# Tuning an antibody interface against ribosomal protein bL21

The target was the bacterial large ribosomal subunit protein bL21: MFAIIETGGKQYKVQQGDVLYIEKLNAGEGESVTFDRVLAVSKDGGLVTGSPVVAGATVSGKIEKHGRGQKITVYKYKPKKNYRRKQGHRQPYTKVTIESIQA

The starting antibody Fv, with its heavy chain (HC) and light chain (LC) each numbered sequentially, was: VH: QVQLVQSGAEVKKPGASVKVSCKAFGYTFTSSWLHWVRQAPGQGLEWVGWISPSSGDTRYAQKFQGRVTMTRDTSISTAYMELSRLRSDDTAVYYCARATDGSPLSIGSWGQGTMVTVSS VL: DIQMTQSPSSVSASVGDRVTIACQASQYIDDFLNWYQQRPGKAPQLLIYKASNLQSGVPSRFSGSGSGTDFTLTINSLQPEDFATYYCQQYDTALLTFGGGTKLEIK

Backbone model:
Amino acid sequence: MFAIIETGGKQYKVQQGDVLYIEKLNAGEGESVTFDRVLAVSKDGGLVTGSPVVAGATVSGKIEKHGRGQKITVYKYKPKKNYRRKQGHRQPYTKVTIESIQA
Amino acid sequence: QVQLVQSGAEVKKPGASVKVSCKAFGYTFTSSWLHWVRQAPGQGLEWVGWISPSSGDTRYAQKFQGRVTMTRDTSISTAYMELSRLRSDDTAVYYCARATDGSPLSIGSWGQGTMVTVSS
Amino acid sequence: DIQMTQSPSSVSASVGDRVTIACQASQYIDDFLNWYQQRPGKAPQLLIYKASNLQSGVPSRFSGSGSGTDFTLTINSLQPEDFATYYCQQYDTALLTFGGGTKLEIK
């Protein structure tokens, strides 16, 4: 079973046990969160899609950590000097483990 | 308070299967993932897999894929690990362990272990 | 899979000594690392979670440090009950792995 969730303006395809890096949430580390914007869910061999959300579907996750900054890898084709322009803006994030999908 | 009580020692022949049980006490069984970890005599700890008791979903270490099956019965707060096509190098103590409240992936409380001996 | 390398594999020490045990991850795991203590014939017990946090009931002579790939467990002023095997374990991903262990023996 998988679900498509929307959080922080982005969509994620998730299964139980997936570890996600998403836009920062306000709940504390170690707390469970519920994603109630479930756009689609796979069940009984089919896909159930919402209009825009699947009614009664939820996904829960556990907050592992809040952090800042993207991992900015110096790419083979980009000079290091372009890297400096990105380092000034660290993005808040939340690391979440998907615990359950309720459909 | 939290307690995981495992089934007793087993002696098996190569090619057989074994099913170890783990009964949970002192917490809501479906609120925490359970991990299975084994330890061969004189060796280190080896993660076997986890089960979510609420959904029954599992993930196994690749070494055990196709030979291990983890299940649970929520009505009696009991998890099971079945290992098939046993070999002598499957001889080990098998532990069930409860995830911590802070993360489903962080192992906290451990059962007492179940010795499984596989001998010809 | 993330490989966890512990060193040394064994160490002999006396009561009162300070001991350090190292654990290295094959890739960045942030601080998602636990330490376990296992006395002979017993189940492992959680000692330190998330690299540096003492589990409830663990004496303050134990401390953990590190992040990224390199981690250290330190035992200040060893006591007789501290002679055991110590394991690190990463949980950065849903595929958990343990270090090979460090056996701490009385000299």
């Amino acid at each position: 079973m998988f679900a498509i969730i929307e959080t922080g303006g982005k969509q994620y395809k998730v299964q139980q046990g997936d570890v996600l890096y998403i836009e920062k949430l306000n709940a504390g580390e170690g707390e469970s969160v519920t994603f109630d914007r479930v756009l689609a869910v796979s069940k009984d061999g089919g896909l159930v899609t919402g209009s825009p959300v699947v009614a009664g579907a939820t996904v829960s996750g556990k907050i592992e950590k809040h952090g800042r900054g993207q991992k900015i890898t110096v790419y083979k084709y980009k000079p290091k000097k372009n890297y400096r322009r990105k380092q000034g803006h660290r993005q808040p994030y939340t690391k979440v483990t998907i615990e359950s999908i309720q459909a | 308070q939290v307690q995981l009580v495992q089934s007793g020692a087993e002696v098996k022949k190569p090619g057989a299967s074994v099913k170890v049980s783990c009964k949970a006490f002192g917490y809501t069984f479906t609120s925490s993932w359970l991990h299975w970890v084994r330890q061969a005599p004189g060796q280190g700890l080896e993660w076997v897999g986890w089960i979510s008791p609420s959904s029954g979903d599992t993930r196994y270490a690749q070494k055990f894929q196709g030979r291990v099956t983890m299940t649970r019965d929520t009505s009696i707060s009991t998890a099971y690990m079945e290992l098939s096509r046993l070999r002598s190098d499957d001889t080990a103590v098998y532990y069930c362990a409860r995830a911590t409240d802070g993360s489903p992936l962080s192992i906290g409380s451990w059962g007492q272990g179940t010795m499984v001996t596989v001998s010809s | 899979d993330i490989q966890m390398t512990q060193s040394p594999s064994s160490v002999s020490a006396s009561v009162g000594d300070r001991v350090t045990i190292a654990c290295q991850a094959s890739q960045y795991i942030d601080d998602f690392l636990n330490w376990y203590q296992q006395r002979p014939g017993k189940a492992p017990q959680l000692l330190i979670y998330k690299a540096s946090n003492l589990q409830s009931g663990v004496p303050s002579r134990f401390s953990g440090s590190g992040s990224g790939t390199d981690f250290t467990l330190t035992i200040n002023s060893l006591q007789p009950e501290d002679f055991a095997t110590y394991y690190c374990q990463q949980y950065d991903t849903a595929l958990l792995t343990f270090g090979g262990g460090t056996k701490l023996e009385i000299k």

All structures and binding effects described here came from computation, not from measurement.

## The light chain loops and their heavy chain neighbours

The first variant carried LC A94F in CDR-L3, where alanine had only grazed target Gly17 and Val19. In the predictions, this mutation seemed to hurt binding severely. No reliable bound structure emerged, so the new contacts were unknown. A lightly touching alanine does not always have empty space beside it, and a phenyl ring may have been too large to fit.

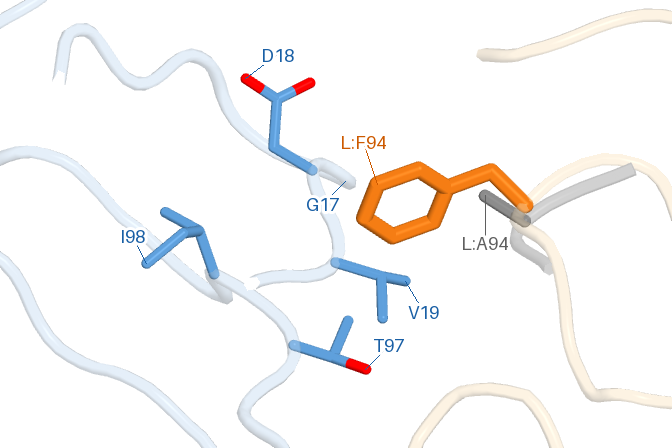
LC A94F is overlaid on the parent pose near target Gly17, Asp18 and Val19, with the old side chain gray, the new one orange and target residues blue. Here and below, any dashes link polar atoms that lie close in one sampled model; some don't hold up in repeat predictions, and the text doesn't count them.

LC F32Y added a hydroxyl to a CDR-L1 ring that rested against target Glu64, Lys65 and Lys95. In this binder, the mutation greatly reduced predicted binding. The complex could not be modelled with confidence. These target side chains have nonpolar stems beneath their charged tips, and a hydroxyl pressed among them may have lost water without gaining a partner.

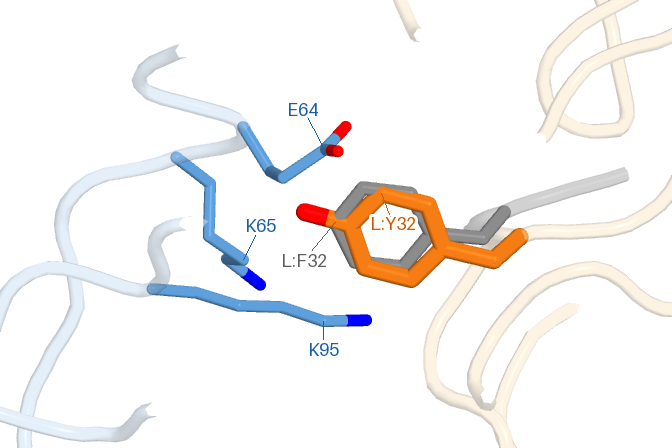
LC F32Y is shown with target Glu64, Lys65 and Lys95.

The next variant combined HC W50S and HC S103K. Trp50 in CDR-H2 had lain against target Gly17, while Ser103 in CDR-H3 had hydrogen-bonded to target Glu64. The pair was predicted to weaken binding sharply, and gave no dependable pose. Removing the broad ring could have uncovered the target backbone, or lysine could have been too long for its site despite a charge complementary to Glu64.

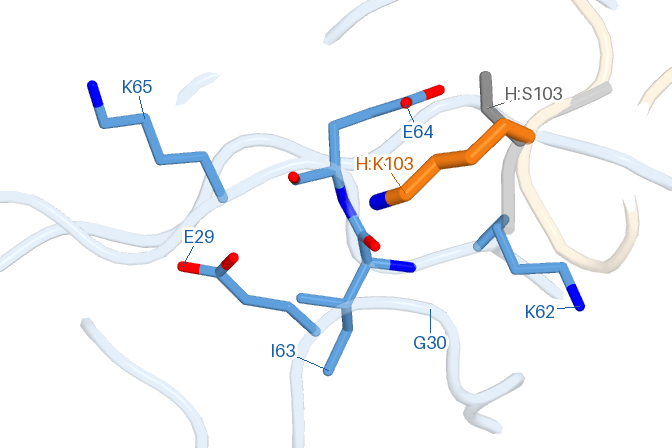
HC S103K is overlaid on the parent pose near target Glu29, Lys62 and Glu64.

HC D57S altered a CDR-H2 aspartate that leaned on target Gln16, and LC A94L enlarged the alanine beside target Gly17 and Val19. Here the mutations lowered computed binding by a wide margin. The antibody's placement was uncertain. Crowding by leucine would agree with the earlier phenylalanine result, although this variant could not separate the two mutations.

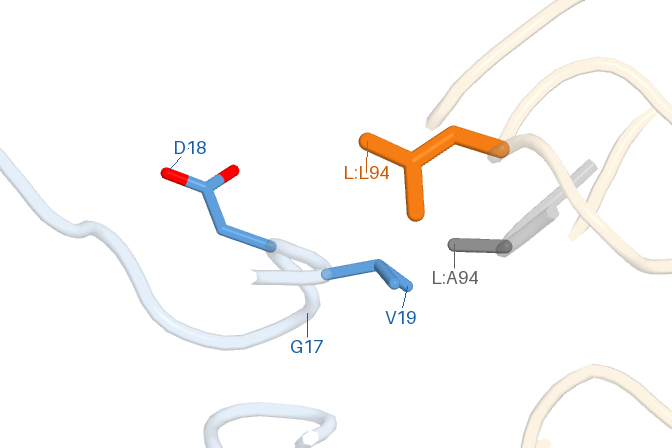
LC A94L is shown with target Gly17, Asp18 and Val19.

HC D57Q and LC F32D revisited the aspartate at target Gln16 and the ring against target Glu64, Lys65 and Lys95. With this pair, modelled binding suffered, and the starting antibody remained the parent sequence. No trustworthy contacts could be read. An aspartate might attract the lysines, but it would give up the ring's packing and could repel Glu64. The glutamine's share was unknown.

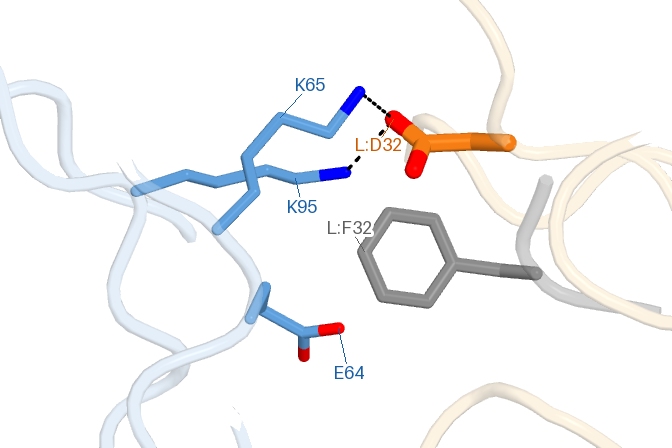
LC F32D is shown with target Glu64, Lys65 and Lys95.

## Around target Gln16 and Gly17

HC D57N replaced the aspartate against target Gln16 with its neutral amide counterpart. It came with LC Q27I, at a CDR-L1 position lacking any lasting target contact. Together they seemed to help predicted binding, and both entered the parent sequence.

HC Asn57 kept the packing and added a hydrogen bond to Gln16, and HC Trp33 now touched Gln16 too. LC Ile27 formed no persistent contact. A compact, uncharged polar residue may have suited HC position 57 better than an acid, though neither mutation was tested alone.

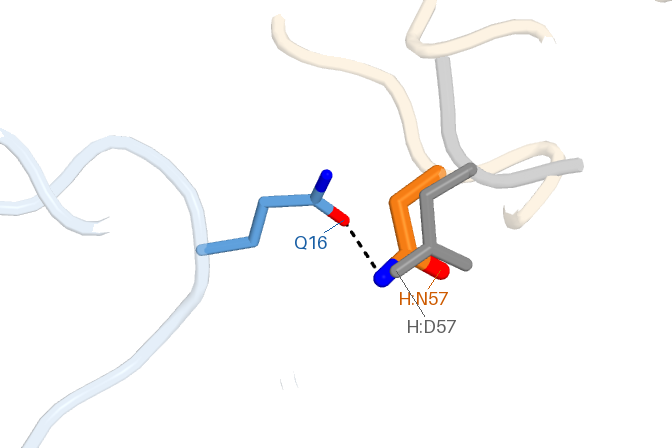
HC D57N is shown with target Gln16.

HC S55E and HC R59Y both lay in CDR-H2. Ser55 had hydrogen-bonded to target Gln16, while Arg59 had bonded to the Gln16 backbone, rested on Gly17 and formed a salt bridge with Asp18. In this binder, the pair reduced predicted binding and was dropped.

HC Glu55 preserved the hydrogen bond and reached target Ser100, but HC Tyr59 held none of the arginine's contacts. Losing the positive charge opposite Asp18, along with the backbone bond, was the likeliest explanation.

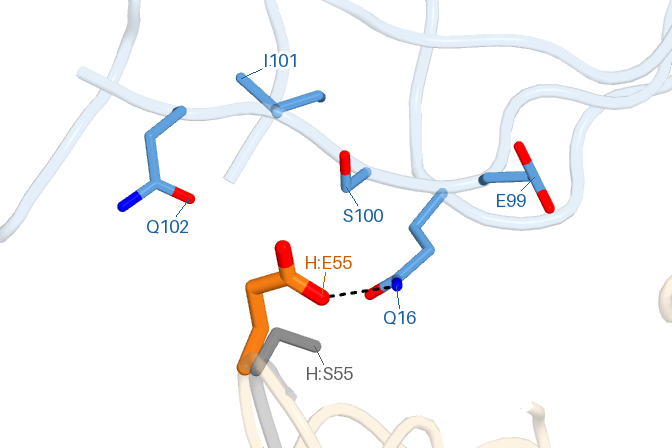
HC S55E is shown with target Gln16, Glu99 and Ser100.

HC D101R reversed the charge of a CDR-H3 residue whose backbone hydrogen-bonded to target Lys62. Alongside it, LC A94T changed the alanine that grazed target Gly17 and Val19. The combination was predicted to strengthen binding, and both mutations were carried forward.

HC Arg101 kept the backbone bond, which needs no particular side chain, and LC Thr94 gained a hydrogen bond to the Gly17 backbone. Threonine may have been small enough to fit where phenylalanine and leucine seemed too bulky. The charge reversal could also have contributed, although the contacts did not show how.

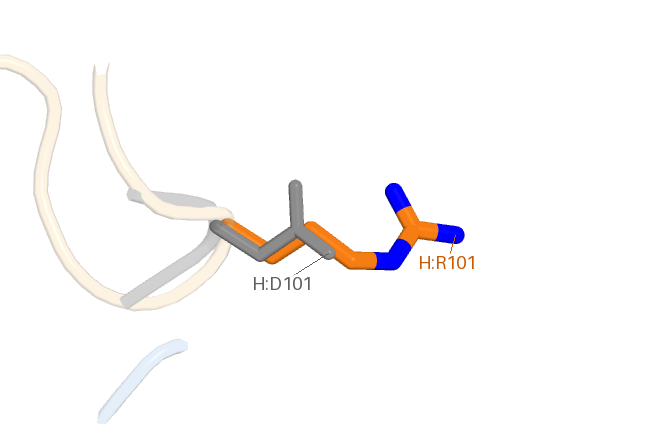
HC D101R is shown with no target residue near enough to be drawn.

## The strand bearing target Lys95 and Thr97

LC Y28N was paired with LC D92E. Tyr28 had touched target Lys71 in the starting model but had no stable contact in the current parent sequence. Asp92 in CDR-L3 held target Lys95 through both a salt bridge and a backbone hydrogen bond. Here the mutations lowered predicted binding steeply, leaving no credible pose. Glutamate retains the charge, but its extra carbon may have prevented both interactions from forming together. Losing the tyrosine might also have unsettled CDR-L1.

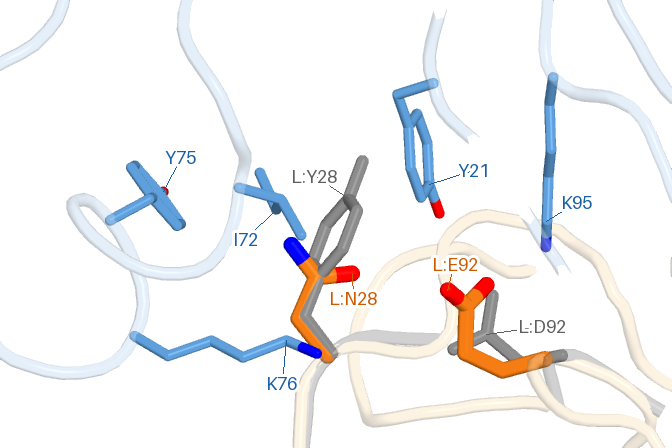
LC D92E and LC Y28N are overlaid on the parent pose near target Tyr21, Ile72, Tyr75 and Lys95.

HC S103F and LC D92L put hydrophobic side chains in place of the serine bonded to target Glu64 and the aspartate paired with target Lys95. With these mutations, computed binding suffered badly. The bound arrangement was unresolved, but neither new side chain could replace the polar interaction it removed, so two target charges may have lost their partners.

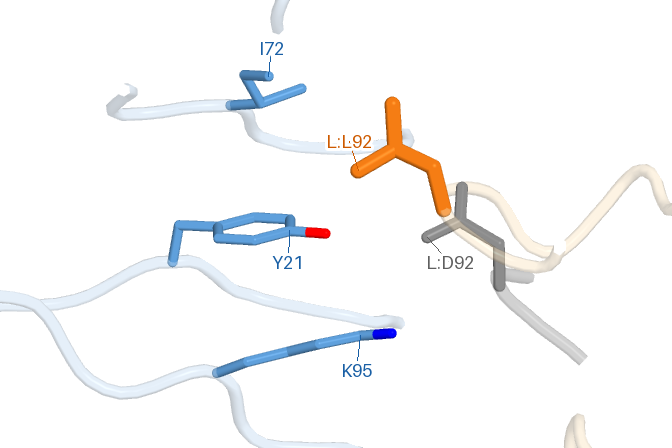
LC D92L is shown with target Tyr21, Ile72 and Lys95.

HC W33T shrank a CDR-H1 tryptophan that spanned target Gln16, Gly17 and Glu99, while HC L105Q changed a CDR-H3 leucine resting on target Thr97. The pair seemed to do great harm to predicted binding, and the parent sequence stood. Without a reliable complex, the cause could only be inferred: threonine covers far less surface than an indole ring, and glutamine is costlier to bury than leucine.

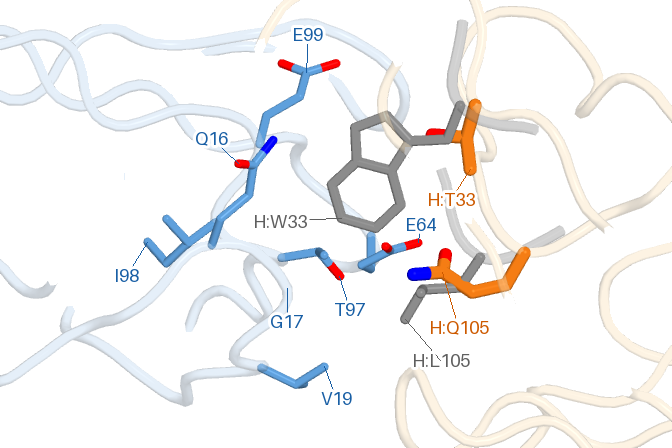
HC W33T and HC L105Q are overlaid on the parent pose near target Gln16, Gly17, Thr97 and Glu99.

## Target Lys62 to Lys65, and the Gln16 loop

HC S52G removed a CDR-H2 hydroxyl that hydrogen-bonded to target Gln16, and LC D31N neutralized a CDR-L1 aspartate that brushed target Lys65. In this binder, the pair scarcely altered predicted binding and was not kept.

HC Gly52 retained only a glancing contact with Gln16, and LC Asn31 had no consistent contact. The serine's bond may have been dispensable because neighbouring residues also held Gln16, although opposing effects of the two mutations could have cancelled.

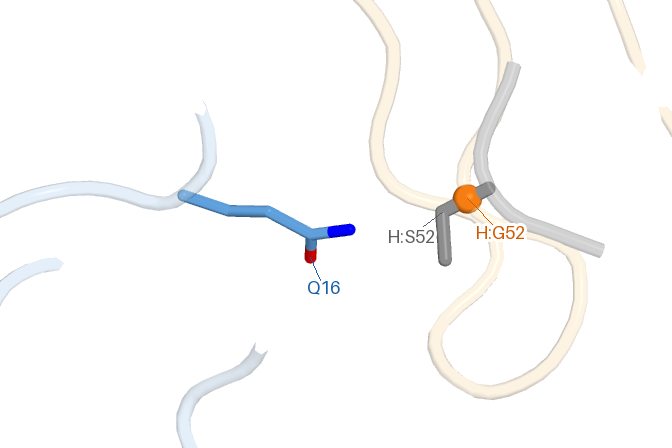
HC S52G is shown with target Gln16.

HC G102Q and HC P104D both changed CDR-H3. Gly102 had skimmed target Gly30, Lys62, Ile63 and Glu64, and Pro104 had sat against target Lys62 and Thr97. The variant was predicted to weaken binding drastically and could not be placed with confidence. Glycine permits unusual backbone angles and proline restricts them, so replacing both may have distorted the loop. There may also have been no room for glutamine.

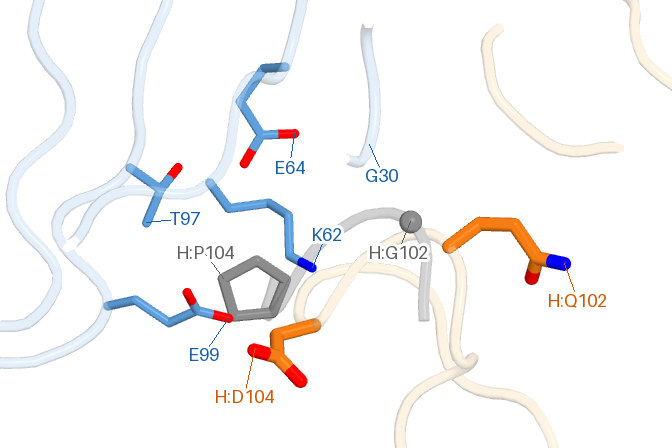
HC P104D and HC G102Q are overlaid on the parent pose near target Gly30, Lys62, Glu64 and Thr97.

LC D31I, tested alone, returned to the aspartate that brushed target Lys65. Here the mutation raised predicted binding and joined the parent sequence.

LC Ile31 packed against Lys65, probably along its hydrocarbon stem. LC Asp30 already supplied a salt bridge to that lysine, so nonpolar surface may have been worth more than another acid. This fitted the earlier asparagine variant, which removed the charge without adding packing and showed no predicted gain.

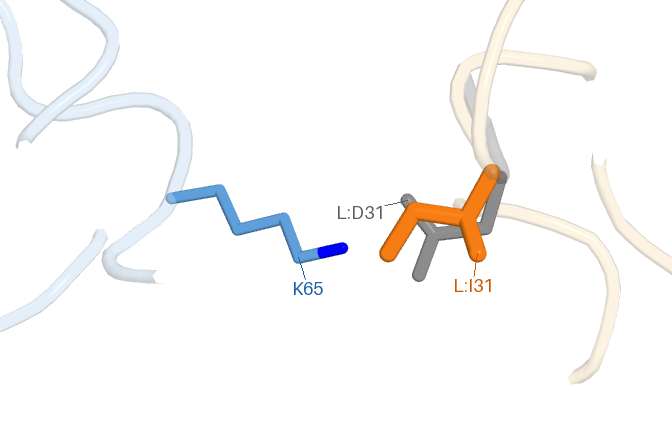
LC D31I is shown with target Lys65.

HC N57S shortened the asparagine that both touched and hydrogen-bonded to target Gln16. Modelled binding was essentially unaffected, and asparagine was retained.

HC Ser57 kept the packing but lost the hydrogen bond, suggesting that this bond mattered little. The tolerance for serine also pointed to LC A94L as the likelier liability in its earlier pairing with HC D57S, although the parent sequence had since changed.

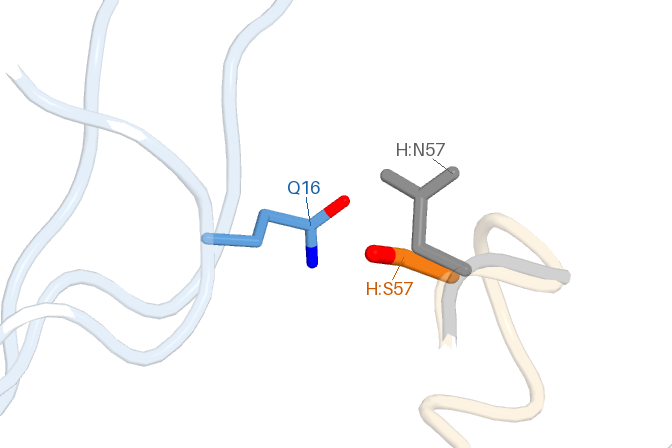
HC N57S is shown with target Gln16.

## The interface as a whole

The best design carried HC D57N and D101R with LC Q27I, D31I and A94T. It was predicted to bind far better than the starting antibody, with moderate confidence in the modelled interface.

Its sequence was: VH: QVQLVQSGAEVKKPGASVKVSCKAFGYTFTSSWLHWVRQAPGQGLEWVGWISPSSGNTRYAQKFQGRVTMTRDTSISTAYMELSRLRSDDTAVYYCARATRGSPLSIGSWGQGTMVTVSS VL: DIQMTQSPSSVSASVGDRVTIACQASIYIDIFLNWYQQRPGKAPQLLIYKASNLQSGVPSRFSGSGSGTDFTLTINSLQPEDFATYYCQQYDTTLLTFGGGTKLEIK

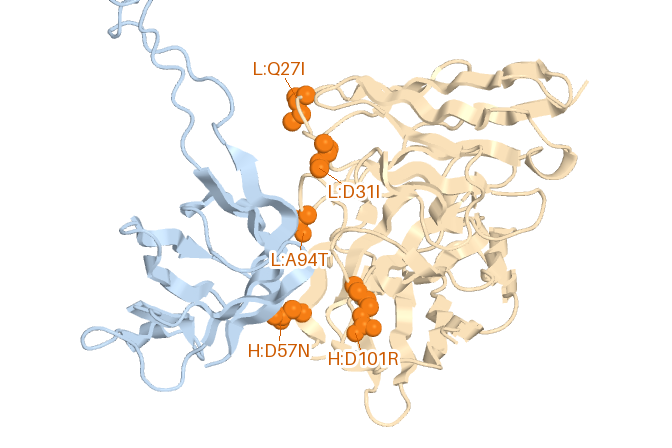
The final complex is shown with the target pale blue, the binder pale orange and side chains that differ from the start as orange spheres.

Around target Gln16, Gly17 and Asp18, the predictions favored broad aromatic rings at HC 33 and 50, arginine at HC 59, and a small neutral polar residue at HC 57. At LC 94, they favored a compact side chain able to bond to the target backbone.

Along target Lys62 to Lys65, Lys95 and Thr97, they favored charge pairing combined with nonpolar packing. LC Asp30 and Asp92 met the charges of Lys65 and Lys95, LC Ile31 and Phe32 supplied packing, and LC Lys50 paired with nearby target Glu29. CDR-H3 accepted arginine at HC 101 but fared best with Gly102, Ser103, Pro104 and Leu105 intact.

The clearest things to avoid were bulk at LC 94 and added polarity at LC 32. Variants that replaced either tryptophan, HC Arg59, LC Asp92 or HC residues 102 to 105 were also predicted to bind more weakly, though that evidence came entirely from paired mutations.